How do you get a grip on a patch of protein made mostly of leucine, alanine and methionine? Such side chains offer no charges to pair with and little hydrogen bonding, so a partner has to match their shape and find polar contacts on the backbone or at the edges. That is the problem posed by a largely helical site on our target, a DUF4031 domain-containing protein.

Here is the target: MAVYVDDMKWPFKGMVMCHMLADTTEELHAMAALLGMERRWVQYPGTPKEHYDIPMQRRVLAVEAGAIEVNWRFVVGLIRSRRDDAT

And here is the starting binder, a nanobody: QVKLEESGGGLVQAGRSLRLSCAASEHFSSLLSMGWFRQAPGKERESVAVIGLGDGSTSYADSVKGRFTISRDNAKKTLYLQMNSLKPEDTAVYYCAALAKYSTRSLSWGQGTQVTVSS

A model of the two together, with the target as the first chain:
Amino acid sequence: MAVYVDDMKWPFKGMVMCHMLADTTEELHAMAALLGMERRWVQYPGTPKEHYDIPMQRRVLAVEAGAIEVNWRFVVGLIRSRRDDAT
Amino acid sequence: QVKLEESGGGLVQAGRSLRLSCAASEHFSSLLSMGWFRQAPGKERESVAVIGLGDGSTSYADSVKGRFTISRDNAKKTLYLQMNSLKPEDTAVYYCAALAKYSTRSLSWGQGTQVTVSS
Repeated sequence: MAVYVDDMKWPFKGMVMCHMLADTTEELHAMAALLGMERRWVQYPGTPKEHYDIPMQRRVLAVEAGAIEVNWRFVVGLIRSRRDDAT
Repeated sequence: QVKLEESGGGLVQAGRSLRLSCAASEHFSSLLSMGWFRQAPGKERESVAVIGLGDGSTSYADSVKGRFTISRDNAKKTLYLQMNSLKPEDTAVYYCAALAKYSTRSLSWGQGTQVTVSS
């Protein structure tokens, strides 16, 4: 029952972005909403890659709320495990 | 983990108003944000309104903008949802949620309160 923020960083409109994923779709959407994100901003909904793109300001808040900082290898493993659960 | 208790639900005619309350077990200084979610039968739980407890920022679902207002009373540790111009589509169980600082179990939910809007 965890939320993850990765270490990927890219510029967007004066912000620096990363990805936010979670163990479940319910956790992901609840965390995103409580961080002020809109549901329609979700990427790849209904798939193992489901995530939000979040700016560093939101990433700080996510980490304060207990989100786990992870690297891309962990993200690949999370996506893979979600595929296995779906089958 | 913060405890949340909703109240104020009930049966109401369309076009009328209700005010929901959510009592928190902890002072709002230990929380990042709070919000109201709802779930109608056969549908996913959806965000209704959220307030950032540090900066006071608010956000609303498009379906409730201009009709619902989220607010808080820090001294009473209570979150409110003022629901005006209620529609049958607003019928759902309403849940209070909180996001706590510095906790591995940061997300907390209330037990929910039923709101039923009759035509």

Numbering is sequential along each chain, with no antibody scheme applied. Every structure and binding outcome you will meet is a computer prediction, not a measurement.

At the outset, the binder's Phe37, Val50, Leu99 and Trp109 cover the target's helix around Ala30 to Leu34, and the binder's Ser33 hydrogen-bonds to the backbone of Leu34. The binder's Leu32, Tyr102 and Ser106 meet another target helix, around Leu61 to Ala65. Binder Glu44 and Arg45 form salt bridges with target Arg39 and Glu26, respectively. Each step changes the running best, which for now is this design.

## Step 1: position 33

If we change Ser33 to Asp, the predicted verdict for binding is severe impairment. Serine in this CDR1 position hydrogen-bonds to the backbone of target Leu34, whereas the variant has no reliable docking arrangement. A plausible reason is that the backbone wants a hydrogen-bond donor, which a charged aspartate cannot supply. We keep serine.

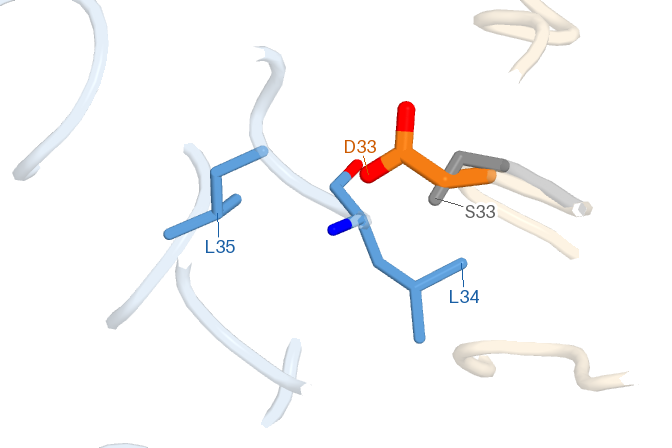
Ser33 to Asp, laid onto the earlier pose near target Leu34 and Leu35, with the old side chain gray, the new one orange and target residues blue. Dashes in these pictures mark polar contacts in a single prediction; a bond that most other predictions lack is treated as absent in the text.

## Step 2: positions 99, 100 and 101

In simulations, the variant with Leu99 to Tyr, Ala100 to Tyr and Lys101 to Arg is predicted to bind far less favorably than the running best. In CDR3, Leu99 sits against target Met31, Leu34 and Ala65, while its neighbors only graze the area around Glu64. The variant cannot be placed with confidence. The rings may be too bulky, but we cannot single out a cause, and we drop all three.

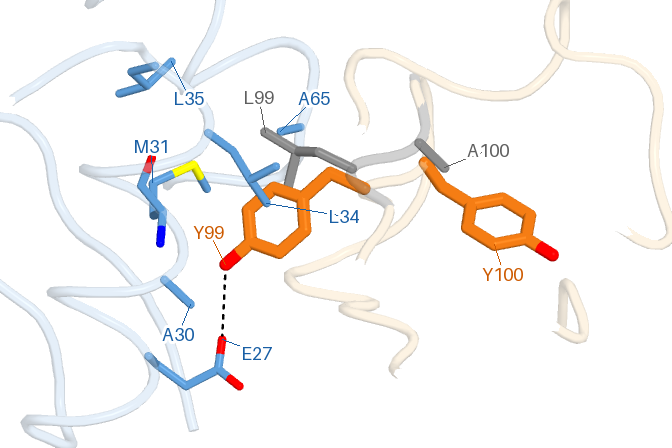
Leu99 to Tyr and Ala100 to Tyr, with target Met31, Leu34, Leu35 and Ala65.

## Step 3: position 35

In the Gly35 to Met variant, predicted recognition of the target is much poorer. This CDR1 glycine just brushes target Leu34, and with methionine no convincing complex emerges. The absence of a side chain probably leaves room that the target needs. Glycine stays.

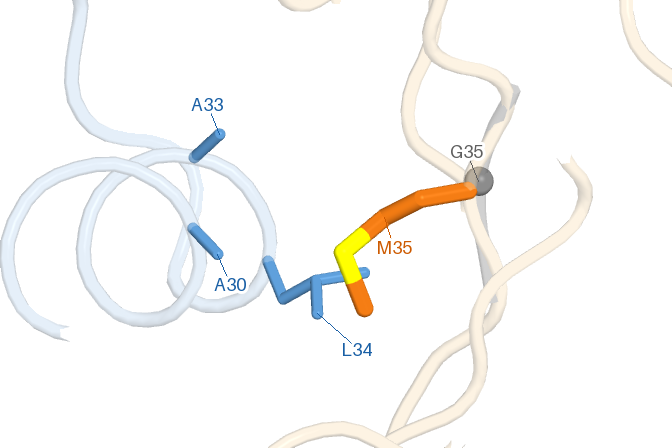
Gly35 to Met, laid onto the earlier pose beside target Ala30, Ala33 and Leu34.

## Step 4: positions 50, 97 and 99

When Val50 to Asn, Ala97 to Val and Leu99 to Ile enter the running best, predicted binding declines sharply. All three original residues border target Leu34, and Val50, in CDR2, also covers Ala33. The variant's placement is uncertain. Adding a polar amide while reshaping its neighbors may spoil this nonpolar lining, so none is kept.

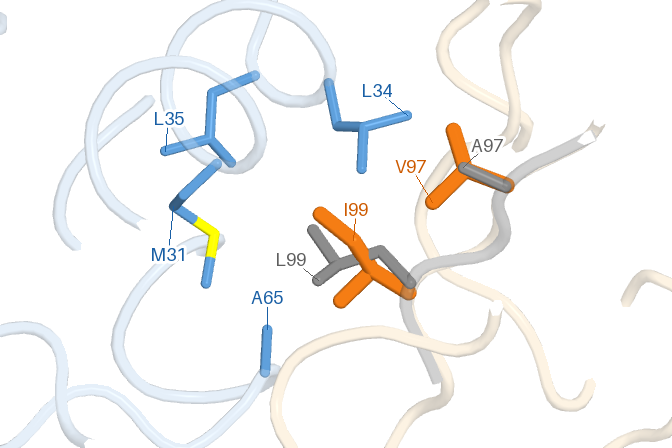
Leu99 to Ile and Ala97 to Val, with target Met31, Leu34, Leu35 and Ala65.

## Step 5: positions 33, 34 and 99

If we introduce Ser33 to Gly, Met34 to Phe and Leu99 to Val, the computed verdict is impairment. Glycine loses the hydrogen bond to target Leu34, valine retains Ala65 but lets go of Met31 and Leu34, and the binder's residue 34 stays marginal. The nanobody shifts, bringing its Leu53 against target Leu34 and Leu35 while its Ser106 leaves Ala65. The new contacts apparently do not repay the losses, and we discard the set.

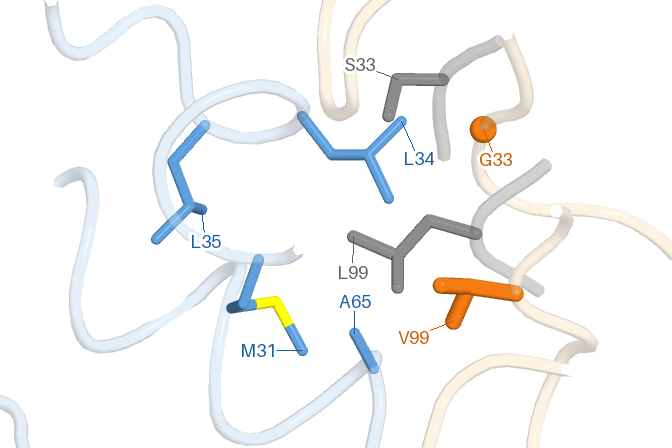
Leu99 to Val and Ser33 to Gly, with target Met31, Leu34, Leu35 and Ala65.

## Step 6: position 32

In simulations of the complex, the Leu32 to Val variant is predicted to bind more favorably than the running best. Both CDR1 side chains rest against target Leu61, Glu64 and Ala65, but the binder's Lys101 now also meets Glu64 and forms a salt bridge. Perhaps a side chain branched close to the backbone seats the loops better. We carry valine forward.

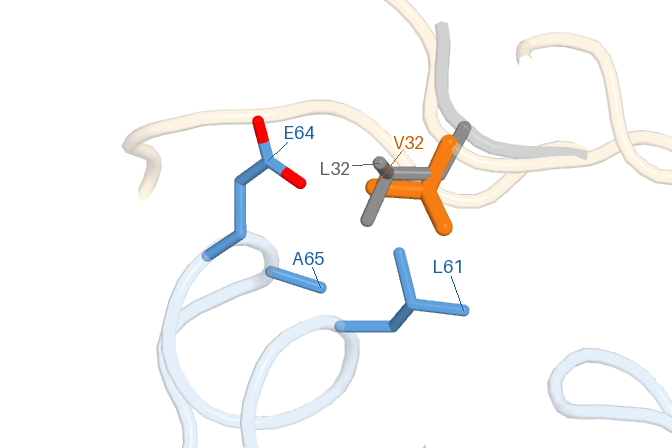
Leu32 to Val, with target Leu61, Glu64 and Ala65.

## Step 7: positions 32, 102 and 105

With Val32 to Ile, Tyr102 to Ser and Arg105 to Met, modelled recognition of the target is better. Isoleucine keeps valine's partners. Ser102 gives up tyrosine's side-chain contacts with target Glu64, but keeps the backbone hydrogen bond there and adds one to Gly66. Where arginine had no lasting contact, Met105 reaches target Met1, Val3, Met31 and Ala65, a nonpolar group that should suit it.

Elsewhere in the binder, Ser106 bonds to target Ala65 backbone to backbone, Leu107 meets Leu34, and Lys101 loses its salt bridge. We cannot divide the credit, and all three substitutions join the running best.

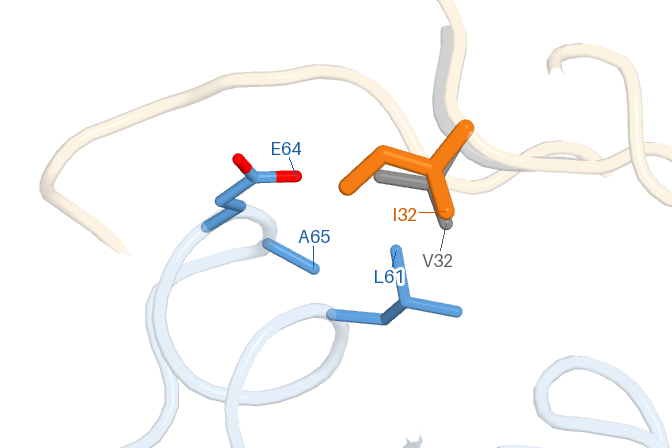
Val32 to Ile, with target Leu61, Glu64 and Ala65.

## Step 8: positions 31 and 106

When Leu31 to Ile and Ser106 to Gly are introduced, predicted binding improves. Residue 31 makes no persistent contact in either form, and glycine preserves the backbone hydrogen bond to target Ala65. The binder's Met105 gains target Ala2, while its Ala97 and Leu107 lose Leu34. Glycine may let CDR3 settle differently, though these contacts do not clearly explain the gain. Both substitutions go forward.

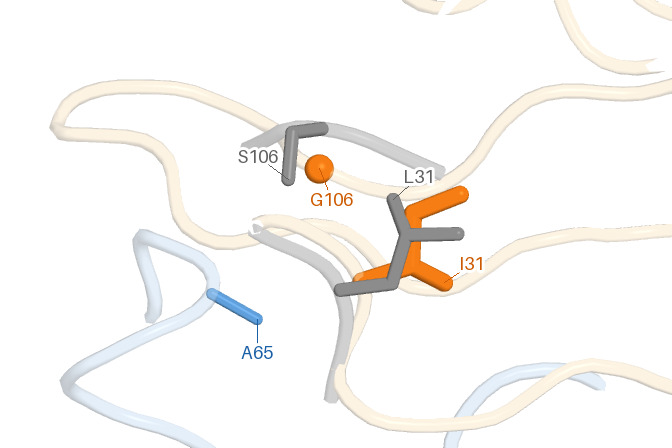
Ser106 to Gly and Leu31 to Ile, with target Ala65.

## Step 9: positions 32, 102 and 103

If we change Ile32 to Gly, Ser102 to Arg and Ser103 to Leu, the predicted verdict is heavy impairment. No trustworthy complex remains. Glycine removes the side chain covering target Leu61, Glu64 and Ala65, while larger residues arrive where the serines lie by Glu64 and Gly66. Either effect could be responsible, and we keep none of the changes.

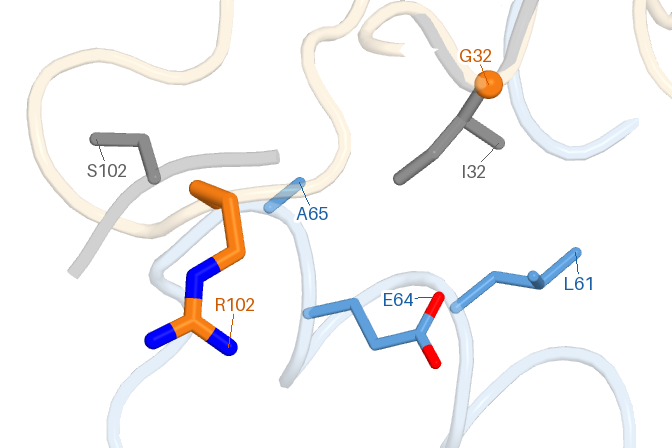
Ser102 to Arg and Ile32 to Gly, laid onto the earlier pose with target Leu61, Glu64 and Ala65.

## Step 10: position 106

In simulations, the Gly106 to Leu variant is predicted to bind less favorably than the running best. Leucine touches target Ala2, Val3, Gly66 and Ala67, and the binder's Leu107 gains Met31 and Leu34. But the backbone hydrogen bond to Ala65 disappears, and Met105 loses Ala2. Extra nonpolar contact seems a poor trade for that close backbone fit, so glycine remains.

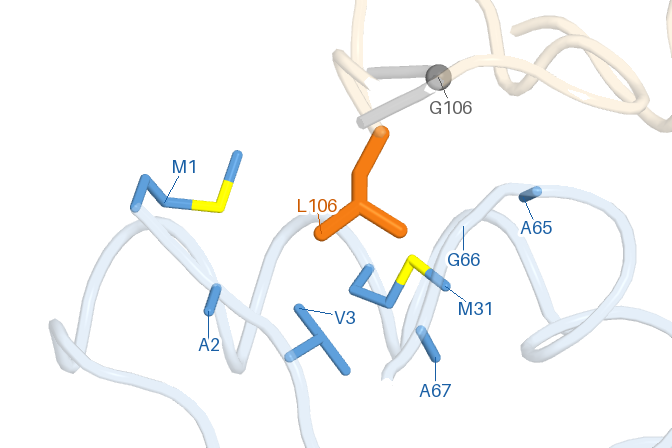
Gly106 to Leu, with target Ala2, Val3, Ala65, Gly66 and Ala67.

## Step 11: positions 50 and 99

In the variant with Val50 to Trp and Leu99 to Asn, predicted recognition is far poorer. Val50 normally contacts target Leu34, and Leu99 by now spans Met31, Leu34, Leu35 and Ala65. The variant finds no dependable fit. Tryptophan may crowd the interface, and asparagine is an unlikely match for that oily hollow. Both are dropped.

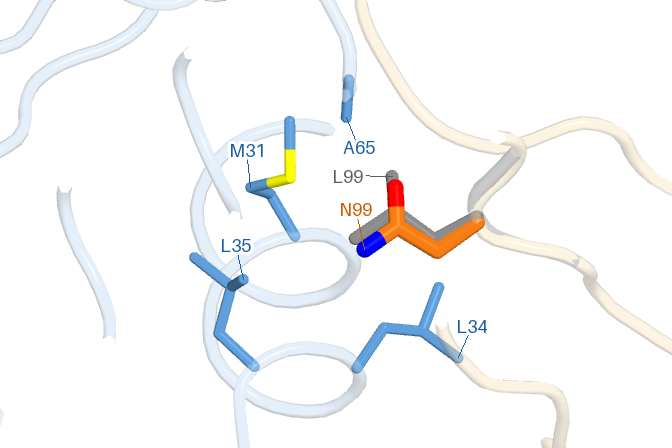
Leu99 to Asn, laid onto the earlier pose with target Met31, Leu34, Leu35 and Ala65.

## Step 12: position 101

When Lys101 to Arg is introduced, predicted binding holds about steady. Lysine only skims target Glu64 and Ala65, whereas arginine forms a salt bridge with Glu64. Why no gain? Possibly the ion pair only just repays the cost of shedding water. The running best keeps lysine.

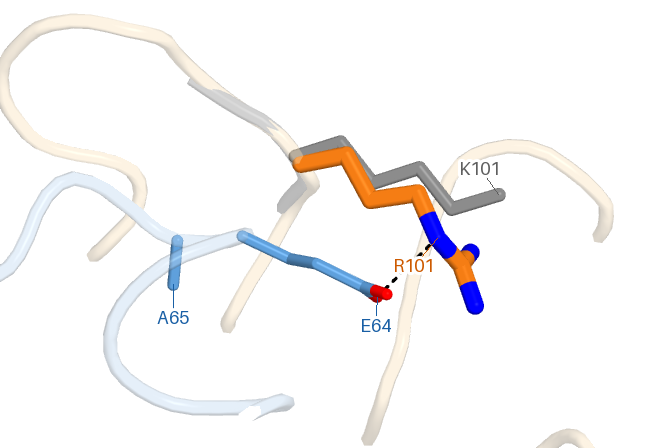
Lys101 to Arg, with target Glu64 and Ala65.

## Step 13: position 33

If we change Ser33 to Ile, the computed verdict is a large impairment, and the complex is no longer well defined. Although the target is nonpolar here, isoleucine cannot replace serine's hydrogen bond to the Leu34 backbone, and its branching may add crowding. Serine stays.

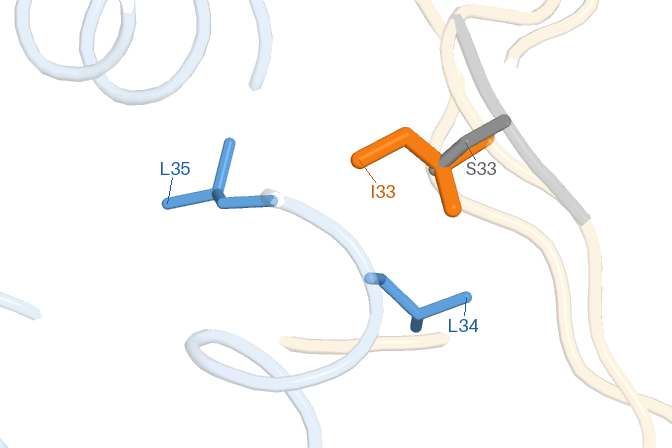
Ser33 to Ile, laid onto the earlier pose near target Leu34 and Leu35.

## Step 14: position 33

In simulations, the Ser33 to Arg variant is predicted to bind about as favorably as the running best. Arginine keeps the hydrogen bond to the target's Leu34 backbone and lies along Leu34 and Leu35, while the binder's Ala97 regains Leu34. Its charge, however, comes close to target Arg58, perhaps cancelling those gains. Set beside aspartate and isoleucine, this suggests that donating a hydrogen bond matters more than being small. We retain serine.

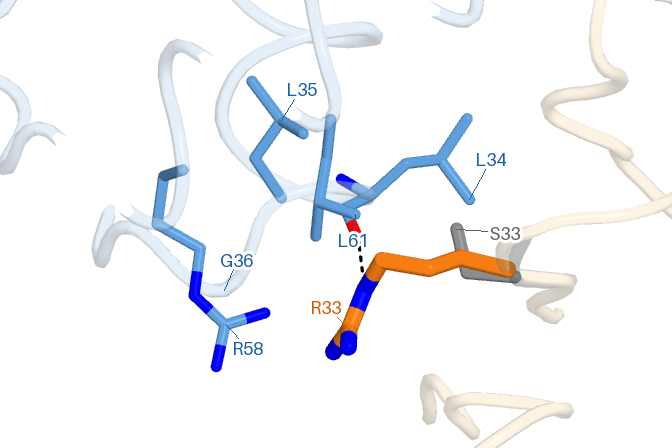
Ser33 to Arg, with target Leu34, Leu35 and Arg58.

## Step 15: positions 99 and 104

With Leu99 to Ile and Thr104 to Ile, modelled recognition is poorer. Ile99 reaches the same target residues as leucine. Residue 104 stays peripheral, grazing Gly66 but no longer Ala65, and the binder's Met105 loses target Ala2. These small differences leave the decline largely unexplained. Neither substitution is kept.

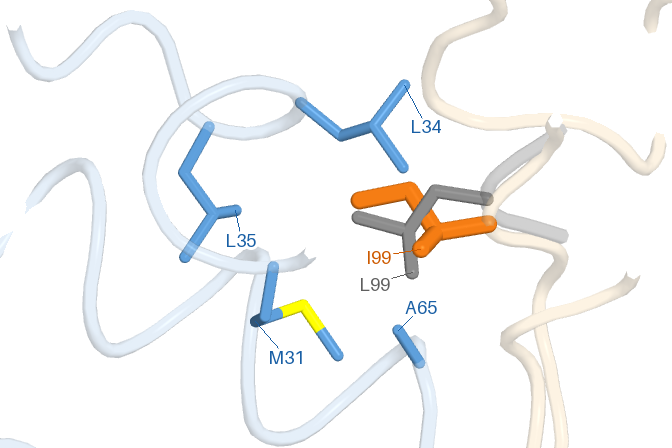
Leu99 to Ile, with target Met31, Leu34, Leu35 and Ala65.

## Step 16: positions 98 and 102

When Ala98 to Glu and Ser102 to Ala enter the running best, predicted binding declines. Residue 98 has no regular target contact before or after, Ala102 keeps the backbone hydrogen bonds to target Glu64 and Gly66, and the binder's Lys101 even gains contact with Glu64. The contacts do not account for this result, and we discard both.

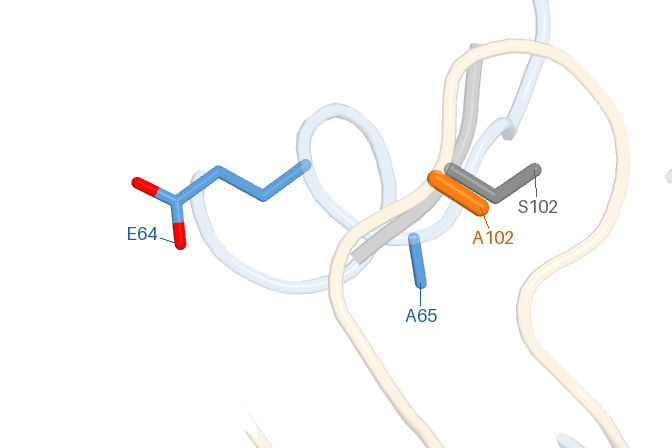
Ser102 to Ala, with target Glu64 and Ala65.

## Step 17: positions 33, 99 and 103

If we introduce Ser33 to Met, Leu99 to Phe and Ser103 to His, the predicted verdict is severe impairment, with no credible docking. Methionine lacks a donor for the target's Leu34 backbone, phenylalanine may overfill leucine's hollow, and histidine adds bulk by target Gly66. Any of these could contribute, and none goes forward.

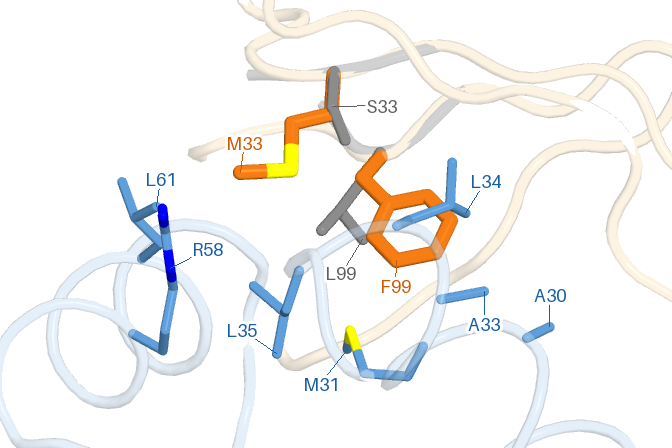
Leu99 to Phe and Ser33 to Met, laid onto the earlier pose with target Met31, Leu34, Leu35 and Leu61.

## Step 18: position 106

In simulations, the Gly106 to Tyr variant is predicted to bind far less favorably than the running best. Glycine's backbone bonds to target Ala65, while the tyrosine variant has no secure placement. As with leucine, bulk probably obstructs that close approach. We keep glycine.

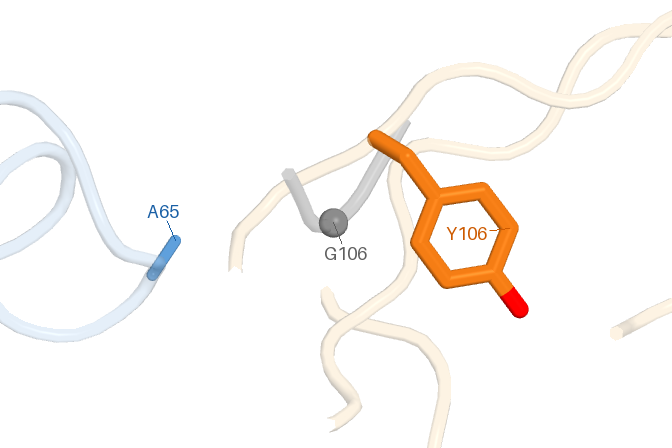
Gly106 to Tyr, with target Ala65.

## What the predictions favor

The overall best is the design from step 8. It differs from the start by Leu31 to Ile, Leu32 to Ile, Tyr102 to Ser, Arg105 to Met and Ser106 to Gly, and it is predicted to bind far better, with a confidently modelled interface.

Here is its sequence: QVKLEESGGGLVQAGRSLRLSCAASEHFSSIISMGWFRQAPGKERESVAVIGLGDGSTSYADSVKGRFTISRDNAKKTLYLQMNSLKPEDTAVYYCAALAKSSTMGLSWGQGTQVTVSS

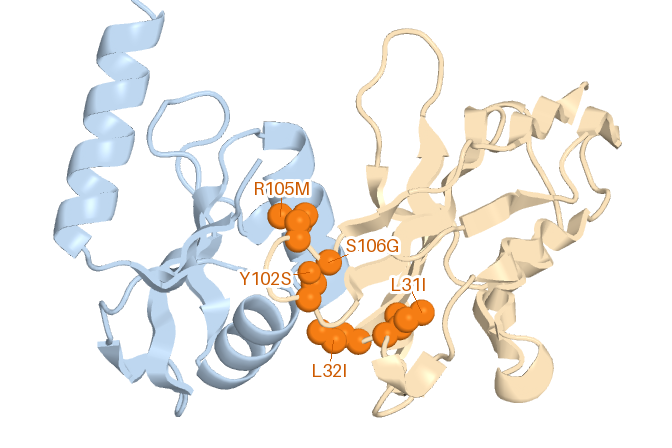
The whole final complex, with the target pale blue, the binder pale orange and side chains that differ from the start as orange spheres.

So what does this target want? The predictions favor a fitted nonpolar surface around its Ala30, Met31, Ala33 and Leu34, supplied by the binder's Phe37, Val50, Leu99 and Trp109, with glycine leaving room at binder position 35. Every variant replacing Leu99 is predicted to fare worse, though always alongside other substitutions. The predictions also favor valine or isoleucine at binder position 32, against target Leu61, Glu64 and Ala65, and the best design places Met105 against target Ala2 and Val3.

The favored polar contacts mostly go to the target's backbone: a side-chain donor at binder position 33 for Leu34, and small residues at 102 and 106 whose own backbones pair with Glu64, Gly66 and Ala65. Binder Glu44 keeps its salt bridge with target Arg39, but adding one to target Glu64 from position 101 brings no predicted gain on its own. Above all, the predictions argue against bulk at binder positions 35 and 106, and against a side chain at 33 that cannot donate a hydrogen bond.